The target was Enhancer of rudimentary homolog, from the mojavensis species complex.

Target sequence: MPHIIVLLQSTHHWASRTYLEYESIDDCMDALCRIFEGFMRLKNLYVDNKNYLLELFNFLDTLEDISCVVMQGDSNMYTPHNKLWIKEQLFLRLDRLDCDGMGY

Starting antibody Fv, with heavy (HC) and light (LC) chains each numbered sequentially: VH: QVQLQQSGPGLVKPSQTLSLTCGISGDSITSDDITWNWLRQSPSRGLEWLGRTYYDGGWYNDYAVSMKSRITINPDTSRNQFSLQLNSVTPEDTAVYYCARISFVSNEGIIFAFDVWGRGTLVTVSS VL: QSVLTQPPSASGTPGQRVTISCSGSSSNSGGRAINWYQQVPGKPPKLLIYYSSSRPSGVSDRFSGSKSGTSASLAISGLQSEDEADYYCEAFDGIRTSSVFGGGTKLTVL

Predicted starting complex, target first:
């Protein structure tokens, strides 16, 4: 079973609901960054490294809804988490990558 | 300019409930990317985060693990304030209590820090 | 207590540069972006540095922050008597969804 499932609704229409499955929180956060970057390229917009996290958060705020559920330990039970939690995890993930000498 | 105004009694007897209120001016308790927090400070434990409340399409709370069994933080949108209730207090709960705001975003970027603090309320737990 | 470790005290003379360290024990999601707070006796803490090195408006450029691995440092240049205060580092713990503070450093200006 996936460790984290992202629940996403891009517009006001219920038909725009989808879900994404990942094996770790880090993989999930990296994937959200890739989705954001793909969105920016589609709009012919450049991603500024100085404002990356702020622009990523603005992108998340354009979605009608985003949330996730995360597996509790070894159980088949999931704990729900909201958009603020996702922003917190993105902040922490990107800070680690900036500090990681190998990743840079 | 955002300000936090604390109120509540400074003396509480053991086994009773500590109750404090934090009023917000210059901001809304439902503001995006903002959390509303309670902390305390004592000589023995230093500065200690207790919990938070915030609005994100609904109301959410997070509490420190050590406090979960005794703590409640409630928003009051009509009064633009939030409260702290700590049950079954002992003298070890004697501390200066603070409310504080975490802002995630500013006009100049990401901050994610306690940027506004109340003045503090000394609460003494004594018989 | 906390997973952030600070020296309990620091001192310097007016005009000198003083550094205060903050070291974390956890590398997961909560240990590297550090905020710093100044607390003058009898007053609440005041945000001094956020995101390890950024200064909010109204904070003197005599205060600077830096990071290295799981450690962070606050530097105070041109030390002044009003800098005598307690200094706390803080980080968010993404696993426990909680803010964690260092034990504080009492700075004495001789």
């Amino acid at each position: 079973m996936p460790h984290i499932i992202v629940l996403l609704q891009s517009t006001h229409h219920w038909a725009s609901r989808t879900y994404l499955e990942y094996e770790s929180i880090d993989d999930c956060m990296d994937a959200l960054c890739r989705i954001f970057e793909g969105f920016m390229r589609l709009k012919n917009l450049y991603v500024d490294n100085k404002n990356y996290l702020l622009e990523l958060f603005n992108f998340l705020d354009t979605l009608e809804d985003i949330s996730c559920v995360v597996m509790q330990g070894d159980s088949n039970m999931y704990t729900p988490h909201n958009k603020l939690w996702i922003k917190e995890q993105l902040f922490l993930r990107l800070d680690r990558l900036d500090c990681d000498g190998m990743g840079y | 300019q955002v300000q936090l105004q604390q109120s509540g009694p400074g003396l509480v007897k053991p086994s009773q409930t500590l109750s404090l209120t934090c009023g917000i001016s210059g901001d809304s308790i439902t503001s995006d990317d903002i959390t509303w927090n309670w902390l305390r400070q004592s000589p023995s434990r230093g500065l200690e985060w207790l919990g938070r409340t915030y609005y994100d399409g609904g109301w959410y709370n997070d509490y420190a693990v050590s406090m979960k069994s005794r703590i409640t933080i409630n928003p009051d949108t009509s009064r633009n304030q939030f409260s702290l209730q700590l049950n079954s207090v002992t003298p070890e709960d004697t501390a200066v209590y603070y409310c504080a705001r975490i802002s995630f975003v500013s006009n100049e970027g990401i901050i994610f820090a306690f940027d506004v603090w109340g003045r503090g309320t000394l609460v003494t737990v004594s018989s | 207590q906390s997973v952030l470790t600070q020296p309990p005290s620091a001192s310097g003379t007016p005009g000198q540069r003083v550094t205060i360290s903050c070291s974390g024990s956890s590398s997961n999601s909560g240990g590297r972006a550090i905020n710093w707070y100044q607390q003058v006796p009898g007053k609440p803490p005041k945000l001094l540095i956020y995101y390890s090195s950024s200064r909010p408006s109204g904070v003197s450029d005599r205060f600077s922050g830096s990071k290295s691995g799981t450690s962070a440092s606050l530097a105070i240049s041109g030390l002044q008597s009003e800098d005598e205060a307690d200094y706390y580092c803080e980080a968010f713990d993404g696993i426990r969804t909680s803010s964690v503070f260092g034990g504080g450093t009492k700075l004495t200006v001789l």

All the structures and binding effects here came from computation, and none was measured.

## Round 1: HC Tyr54 and LC Ala33

HC Tyr54Leu + LC Ala33Gly was expected to weaken the complex with the target. In CDR-H2, HC Tyr54 had hydrogen-bonded to target Asn82 and rested against both Asn82 and Leu84. Leucine kept only the Leu84 contact, although HC Asp56 picked up a hydrogen bond to Asn82. In CDR-L1, glycine preserved the backbone hydrogen bond to target Asp95 but lacked the methyl group that had met target Phe91. Either loss could have mattered, and the starting design remained the parent.

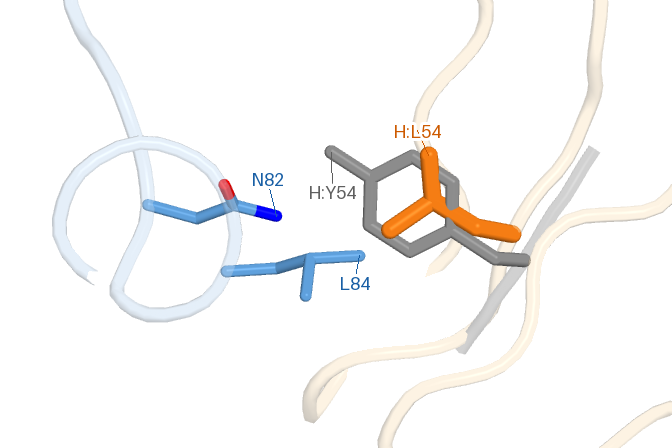
HC Tyr54Leu is shown beside target Asn82 and Leu84, with the old side chain gray, the new one orange and the target's residues blue. Throughout, dashed lines are the polar contacts of just the one model drawn; the text counts only contacts that most of the models share.

## Round 2: LC Gly30

The LC Gly30Ser variant was predicted to bind the target more strongly than the parent. This CDR-L1 glycine had made no consistent contact, and serine only grazed target Arg96. So light a touch hardly explained the gain. Serine allows fewer backbone shapes than glycine, so it may have steadied the loop. We carried the edit forward into a new parent.

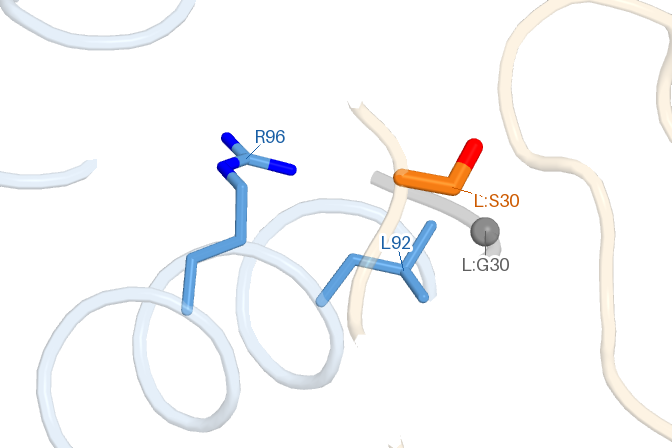
LC Gly30Ser is shown with target Leu92 and Arg96.

## Round 3: LC Gly31

Next door, in the LC Gly31Glu variant, the modelled interaction with the target was weakened. Glycine had lightly brushed target Leu92, Asp95 and Arg96. Glutamate lay against Arg96, but it also brought its negative charge close to target Asp100, and the neighboring LC Arg32 lost a backbone hydrogen bond to Asp95. Repulsion and a disturbed loop plausibly outweighed the new contact, and the edit was dropped.

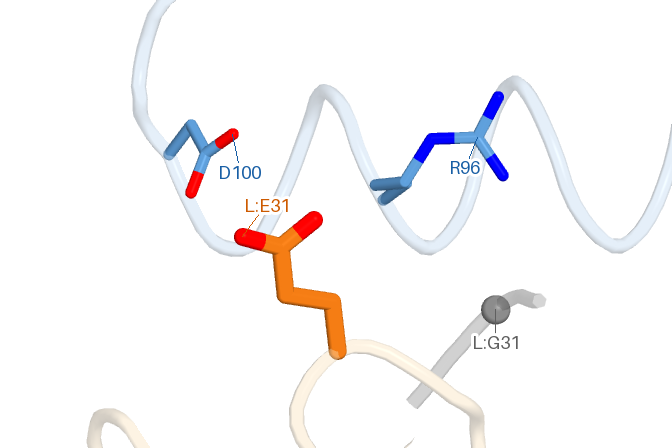
LC Gly31Glu is shown with target Arg96 and Asp100, the old binder laid onto the new pose.

## Round 4: HC Phe104

HC Phe104Leu was expected to strengthen the complex. In CDR-H3, the phenylalanine had reached target Phe57, Leu84, Lys87, Glu88 and Phe91, all on helices. Leucine retained only Phe57 and Lys87, while its neighbor HC Val105 now settled against Phe57 too.

Notice that the side chain touched less of the target and the prediction still improved. Perhaps the smaller hydrophobic residue let the loop seat itself more comfortably. This variant became the parent, now carrying both LC Gly30Ser and HC Phe104Leu.

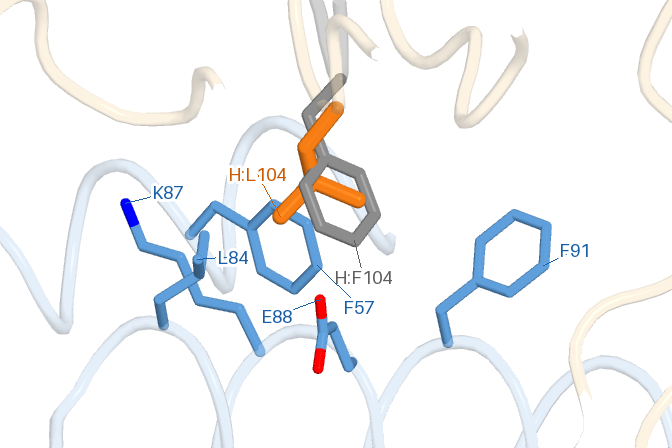
HC Phe104Leu is shown among target Phe57, Leu84, Lys87, Glu88 and Phe91.

## Round 5: HC Asp33

When we assessed HC Asp33Glu, its predicted binding fell below the parent's. The CDR-H1 aspartate had formed a salt bridge with target Lys87 while sitting near the like charge of target Asp61. Glutamate kept both relationships and added packing against Lys87, and HC Val105 reached target Leu54. However, HC Asp32 now also came close to Asp61. The extra methylene may have shifted the loop enough to crowd negative charges together, so aspartate stayed.

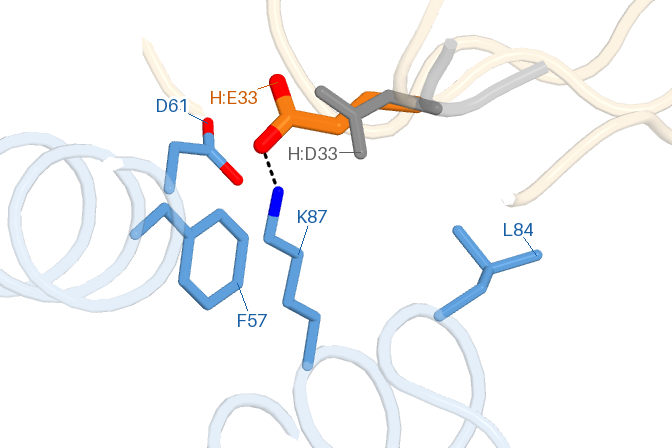
HC Asp33Glu is shown with target Phe57, Asp61, Leu84 and Lys87.

## Round 6: HC Phe112

In the HC Phe112Trp variant, the computed interaction was greatly weakened. This CDR-H3 phenylalanine had lain against target Glu88 and Phe91. Tryptophan kept those contacts and extended to target Leu92, and HC Thr35 met target Leu84. But HC Leu104 came away from target Phe57 and Lys87. The bulkier ring seemed to have won its own contacts by displacing another part of the loop, and we kept the parent.

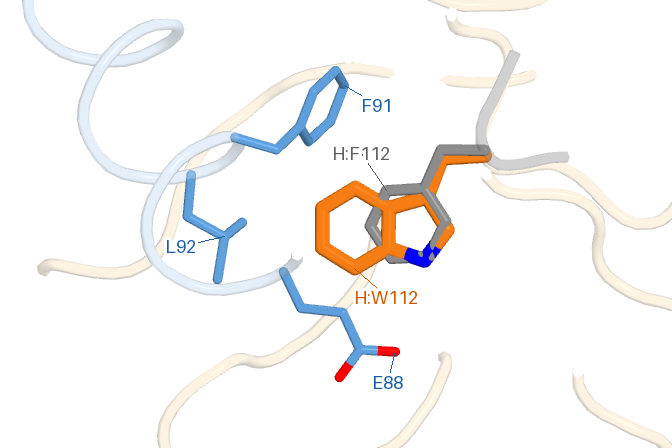
HC Phe112Trp is shown against target Glu88, Phe91 and Leu92.

## Round 7: HC Phe112 again

HC Phe112Lys was expected to leave the complex about as stable as before. Like phenylalanine, lysine contacted target Glu88 and Phe91, and it added a salt bridge to Glu88. Its slender hydrocarbon stem could apparently stand in for the ring, with the charge pair perhaps offsetting the cost of taking an amine out of water. That suggested bulk had been the trouble with tryptophan. With no clear gain, phenylalanine stayed.

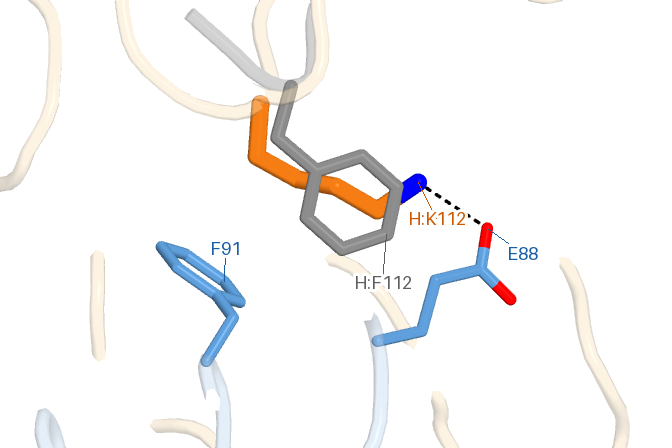
HC Phe112Lys is shown with target Glu88 and Phe91.

## Round 8: LC Tyr51 and LC Gly94

The LC Tyr51Asn + LC Gly94Leu variant was predicted to bind less strongly than the parent. In CDR-L2, tyrosine had covered target Phe91 and Asp95, whereas the shorter asparagine reached only Phe91. In CDR-L3, glycine had made a backbone hydrogen bond to target Gln89. Leucine traded that bond for packing against Gln89 and Leu92, and HC Phe112 also gained contact with Leu92. This round alone could not tell us which edit was responsible, and neither was kept.

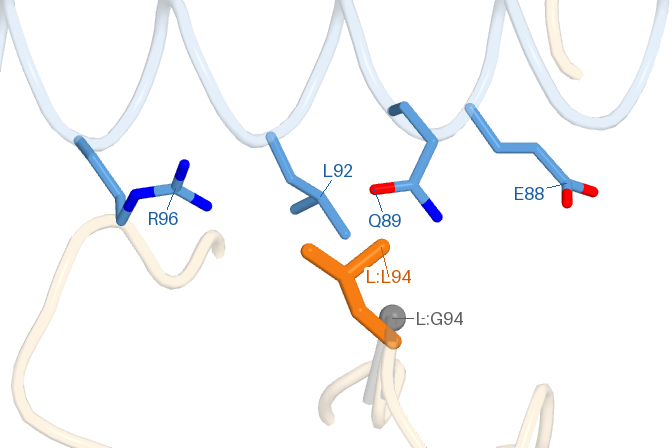
LC Gly94Leu is shown with target Glu88, Gln89, Leu92 and Arg96.

## Round 9: LC Ala33 and LC Gly94

With LC Ala33Ser + LC Gly94Ala, the modelled interaction was sharply weakened. Serine kept the backbone hydrogen bond to target Asp95 and added another through its hydroxyl, but gave up alanine's contact with target Phe91. At LC position 94, alanine touched target Leu92, and the backbone bond to target Gln89 disappeared again. Both edits were small, and the new hydrogen bond evidently did not make up for what was lost. We could not divide the blame, and the parent stood.

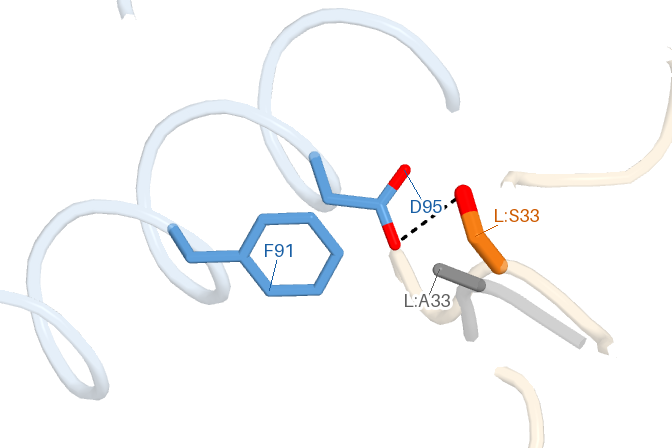
LC Ala33Ser is shown beside target Phe91 and Asp95.

## Round 10: HC Arg52 and LC Ser29

HC Arg52Lys + LC Ser29Thr was expected to weaken the complex substantially. In CDR-H2, lysine preserved arginine's salt bridge with target Glu88. In CDR-L1, threonine lost only serine's faint contact with target Arg96. These contacts did not explain so large a drop. Arginine's broad guanidinium group may have held the glutamate better, or branched threonine may have strained its loop, but neither edit was tested alone. Both were discarded.

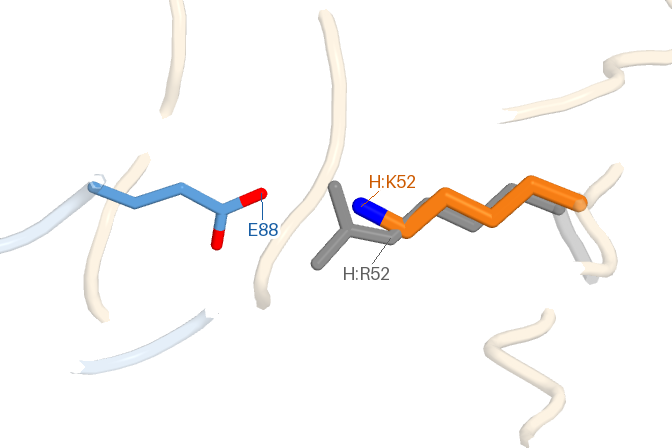
HC Arg52Lys is shown with target Glu88.

## Round 11: LC Gly94

Assessed by itself, LC Gly94Leu was predicted to bind far less strongly than the parent. As in round 8, leucine leaned on target Gln89 and Leu92, and the backbone hydrogen bond to Gln89 was gone. Now we could say that this edit alone sufficed to do harm. Glycine probably permitted a close approach, or a backbone shape, that a side chain prevented. The round 8 pair had suffered less, so LC Tyr51Asn may have softened the effect, though the contacts did not show how. Glycine stayed.

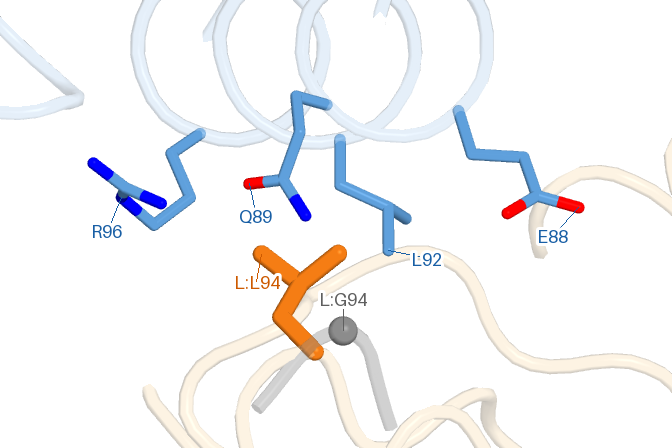
LC Gly94Leu is shown with target Glu88, Gln89, Leu92 and Arg96.

## Round 12: HC Tyr60

In the HC Tyr60Arg variant, the computed interaction was essentially preserved. The CDR-H2 tyrosine had rested on Asn82, in a target loop, while arginine only skimmed target Pro80 and Asn82. HC Tyr54 also lost its hydrogen bond and packing with Asn82, but HC Asp56 gained a backbone hydrogen bond to that residue and a contact with target Leu84. This patch seemed able to exchange one set of contacts for another. The parent was retained.

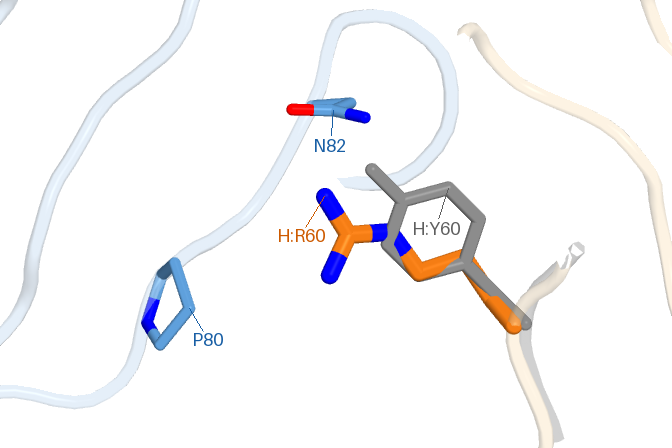
HC Tyr60Arg is shown near target Pro80 and Asn82.

## Round 13: LC Arg32

LC Arg32Leu was expected to make little difference to the complex. In the parent model used here, this CDR-L1 arginine touched target Cys99 and formed a salt bridge with target Asp100. Leucine lost both and made a backbone hydrogen bond to target Asp95, as arginine had done in other models. The salt bridge was therefore probably worth little, as is common for charge pairs exposed to water. The edit was not carried forward.

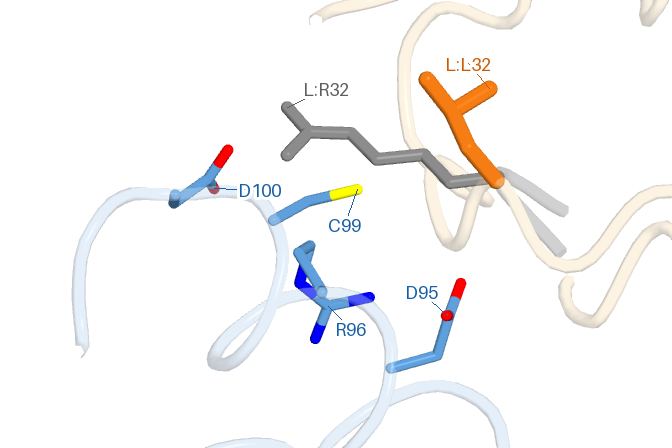
LC Arg32Leu is shown with target Asp95, Arg96, Cys99 and Asp100.

## Round 14: LC Gly94 again

The LC Gly94Tyr variant was predicted to bind much more weakly than the parent. Tyrosine lay against target Leu92 and Arg96, but the backbone hydrogen bond to target Gln89 was lost once more. Other contacts went too: LC Phe92 left target Glu88, and HC Tyr54 stopped packing against target Asn82. With changes in both chains, the large ring may have nudged the whole Fv out of position. We kept glycine.

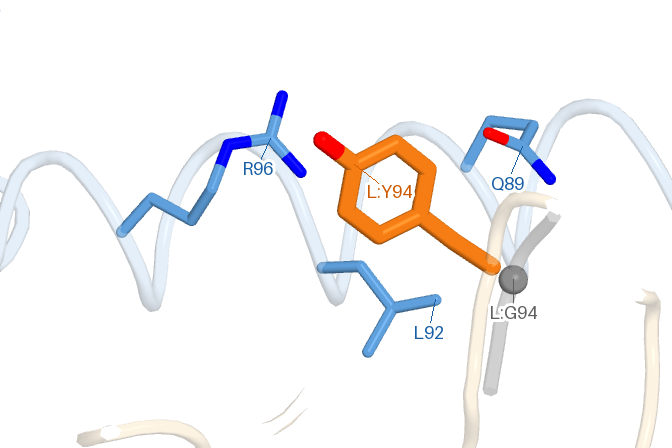
LC Gly94Tyr is shown with target Gln89, Leu92 and Arg96.

## Round 15: HC Ile110 and LC Thr97

In the HC Ile110Val + LC Thr97Ser variant, the modelled interaction was strengthened. In CDR-H3, valine kept all of isoleucine's hydrophobic partners, target Leu53, Leu54, Phe57 and Phe91. In CDR-L3, threonine had brushed target Trp85 and Glu88, and serine brushed only Trp85. Each edit removed a methyl group, which may have eased a tight fit, but the contacts gave no clear explanation and neither edit could be credited alone. Both were carried forward.

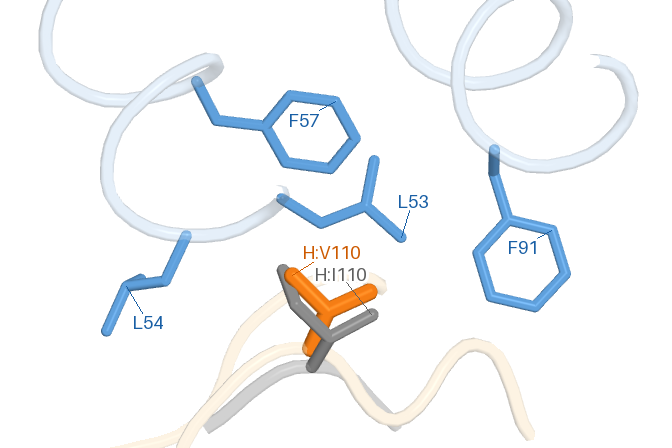
HC Ile110Val is shown among target Leu53, Leu54, Phe57 and Phe91.

## The resulting design

The best design overall carried HC Phe104Leu + HC Ile110Val + LC Gly30Ser + LC Thr97Ser. It was predicted to bind far more strongly than the starting antibody, and its interface was modelled with confidence.

Final sequence: VH: QVQLQQSGPGLVKPSQTLSLTCGISGDSITSDDITWNWLRQSPSRGLEWLGRTYYDGGWYNDYAVSMKSRITINPDTSRNQFSLQLNSVTPEDTAVYYCARISLVSNEGVIFAFDVWGRGTLVTVSS VL: QSVLTQPPSASGTPGQRVTISCSGSSSNSSGRAINWYQQVPGKPPKLLIYYSSSRPSGVSDRFSGSKSGTSASLAISGLQSEDEADYYCEAFDGIRSSSVFGGGTKLTVL

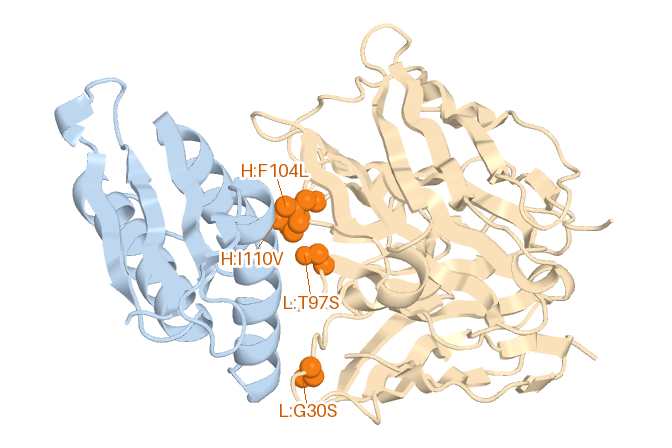
The whole final complex is shown with the target pale blue, the binder pale orange and the side chains that differ from the start as orange spheres.

## What the target wanted

So what did the predictions favor? On the hydrophobic patch of target Leu53, Leu54, Phe57 and Phe91, they favored moderately sized nonpolar side chains, with HC Leu104, HC Val105 and HC Val110 sharing the work. HC position 112 accepted phenylalanine or lysine against target Glu88 and Phe91. LC Ala33 and LC Tyr51 also covered Phe91, and LC Phe92 met target Glu88 and Leu92, though none of these was changed alone.

Around that patch, the favored design paired HC Asp33 with target Lys87, HC Arg52 with target Glu88, and the framework residue LC Lys67 with target Asp95, which also took hydrogen bonds from the CDR-L1 backbone. HC Tyr54 and HC Asp56 held the stretch from target Asn82 to Leu84. Serine was preferred to glycine at LC position 30, while HC position 60 tolerated arginine and LC position 32 tolerated leucine.

The clearest preference was for glycine at LC position 94, since every replacement tried lost the backbone hydrogen bond to target Gln89. The predictions also argued against tryptophan at HC position 112 and against bringing more negative charge near target Asp61 or Asp100. Throughout, they tended to favor small side chains that fitted over larger ones that touched more of the target.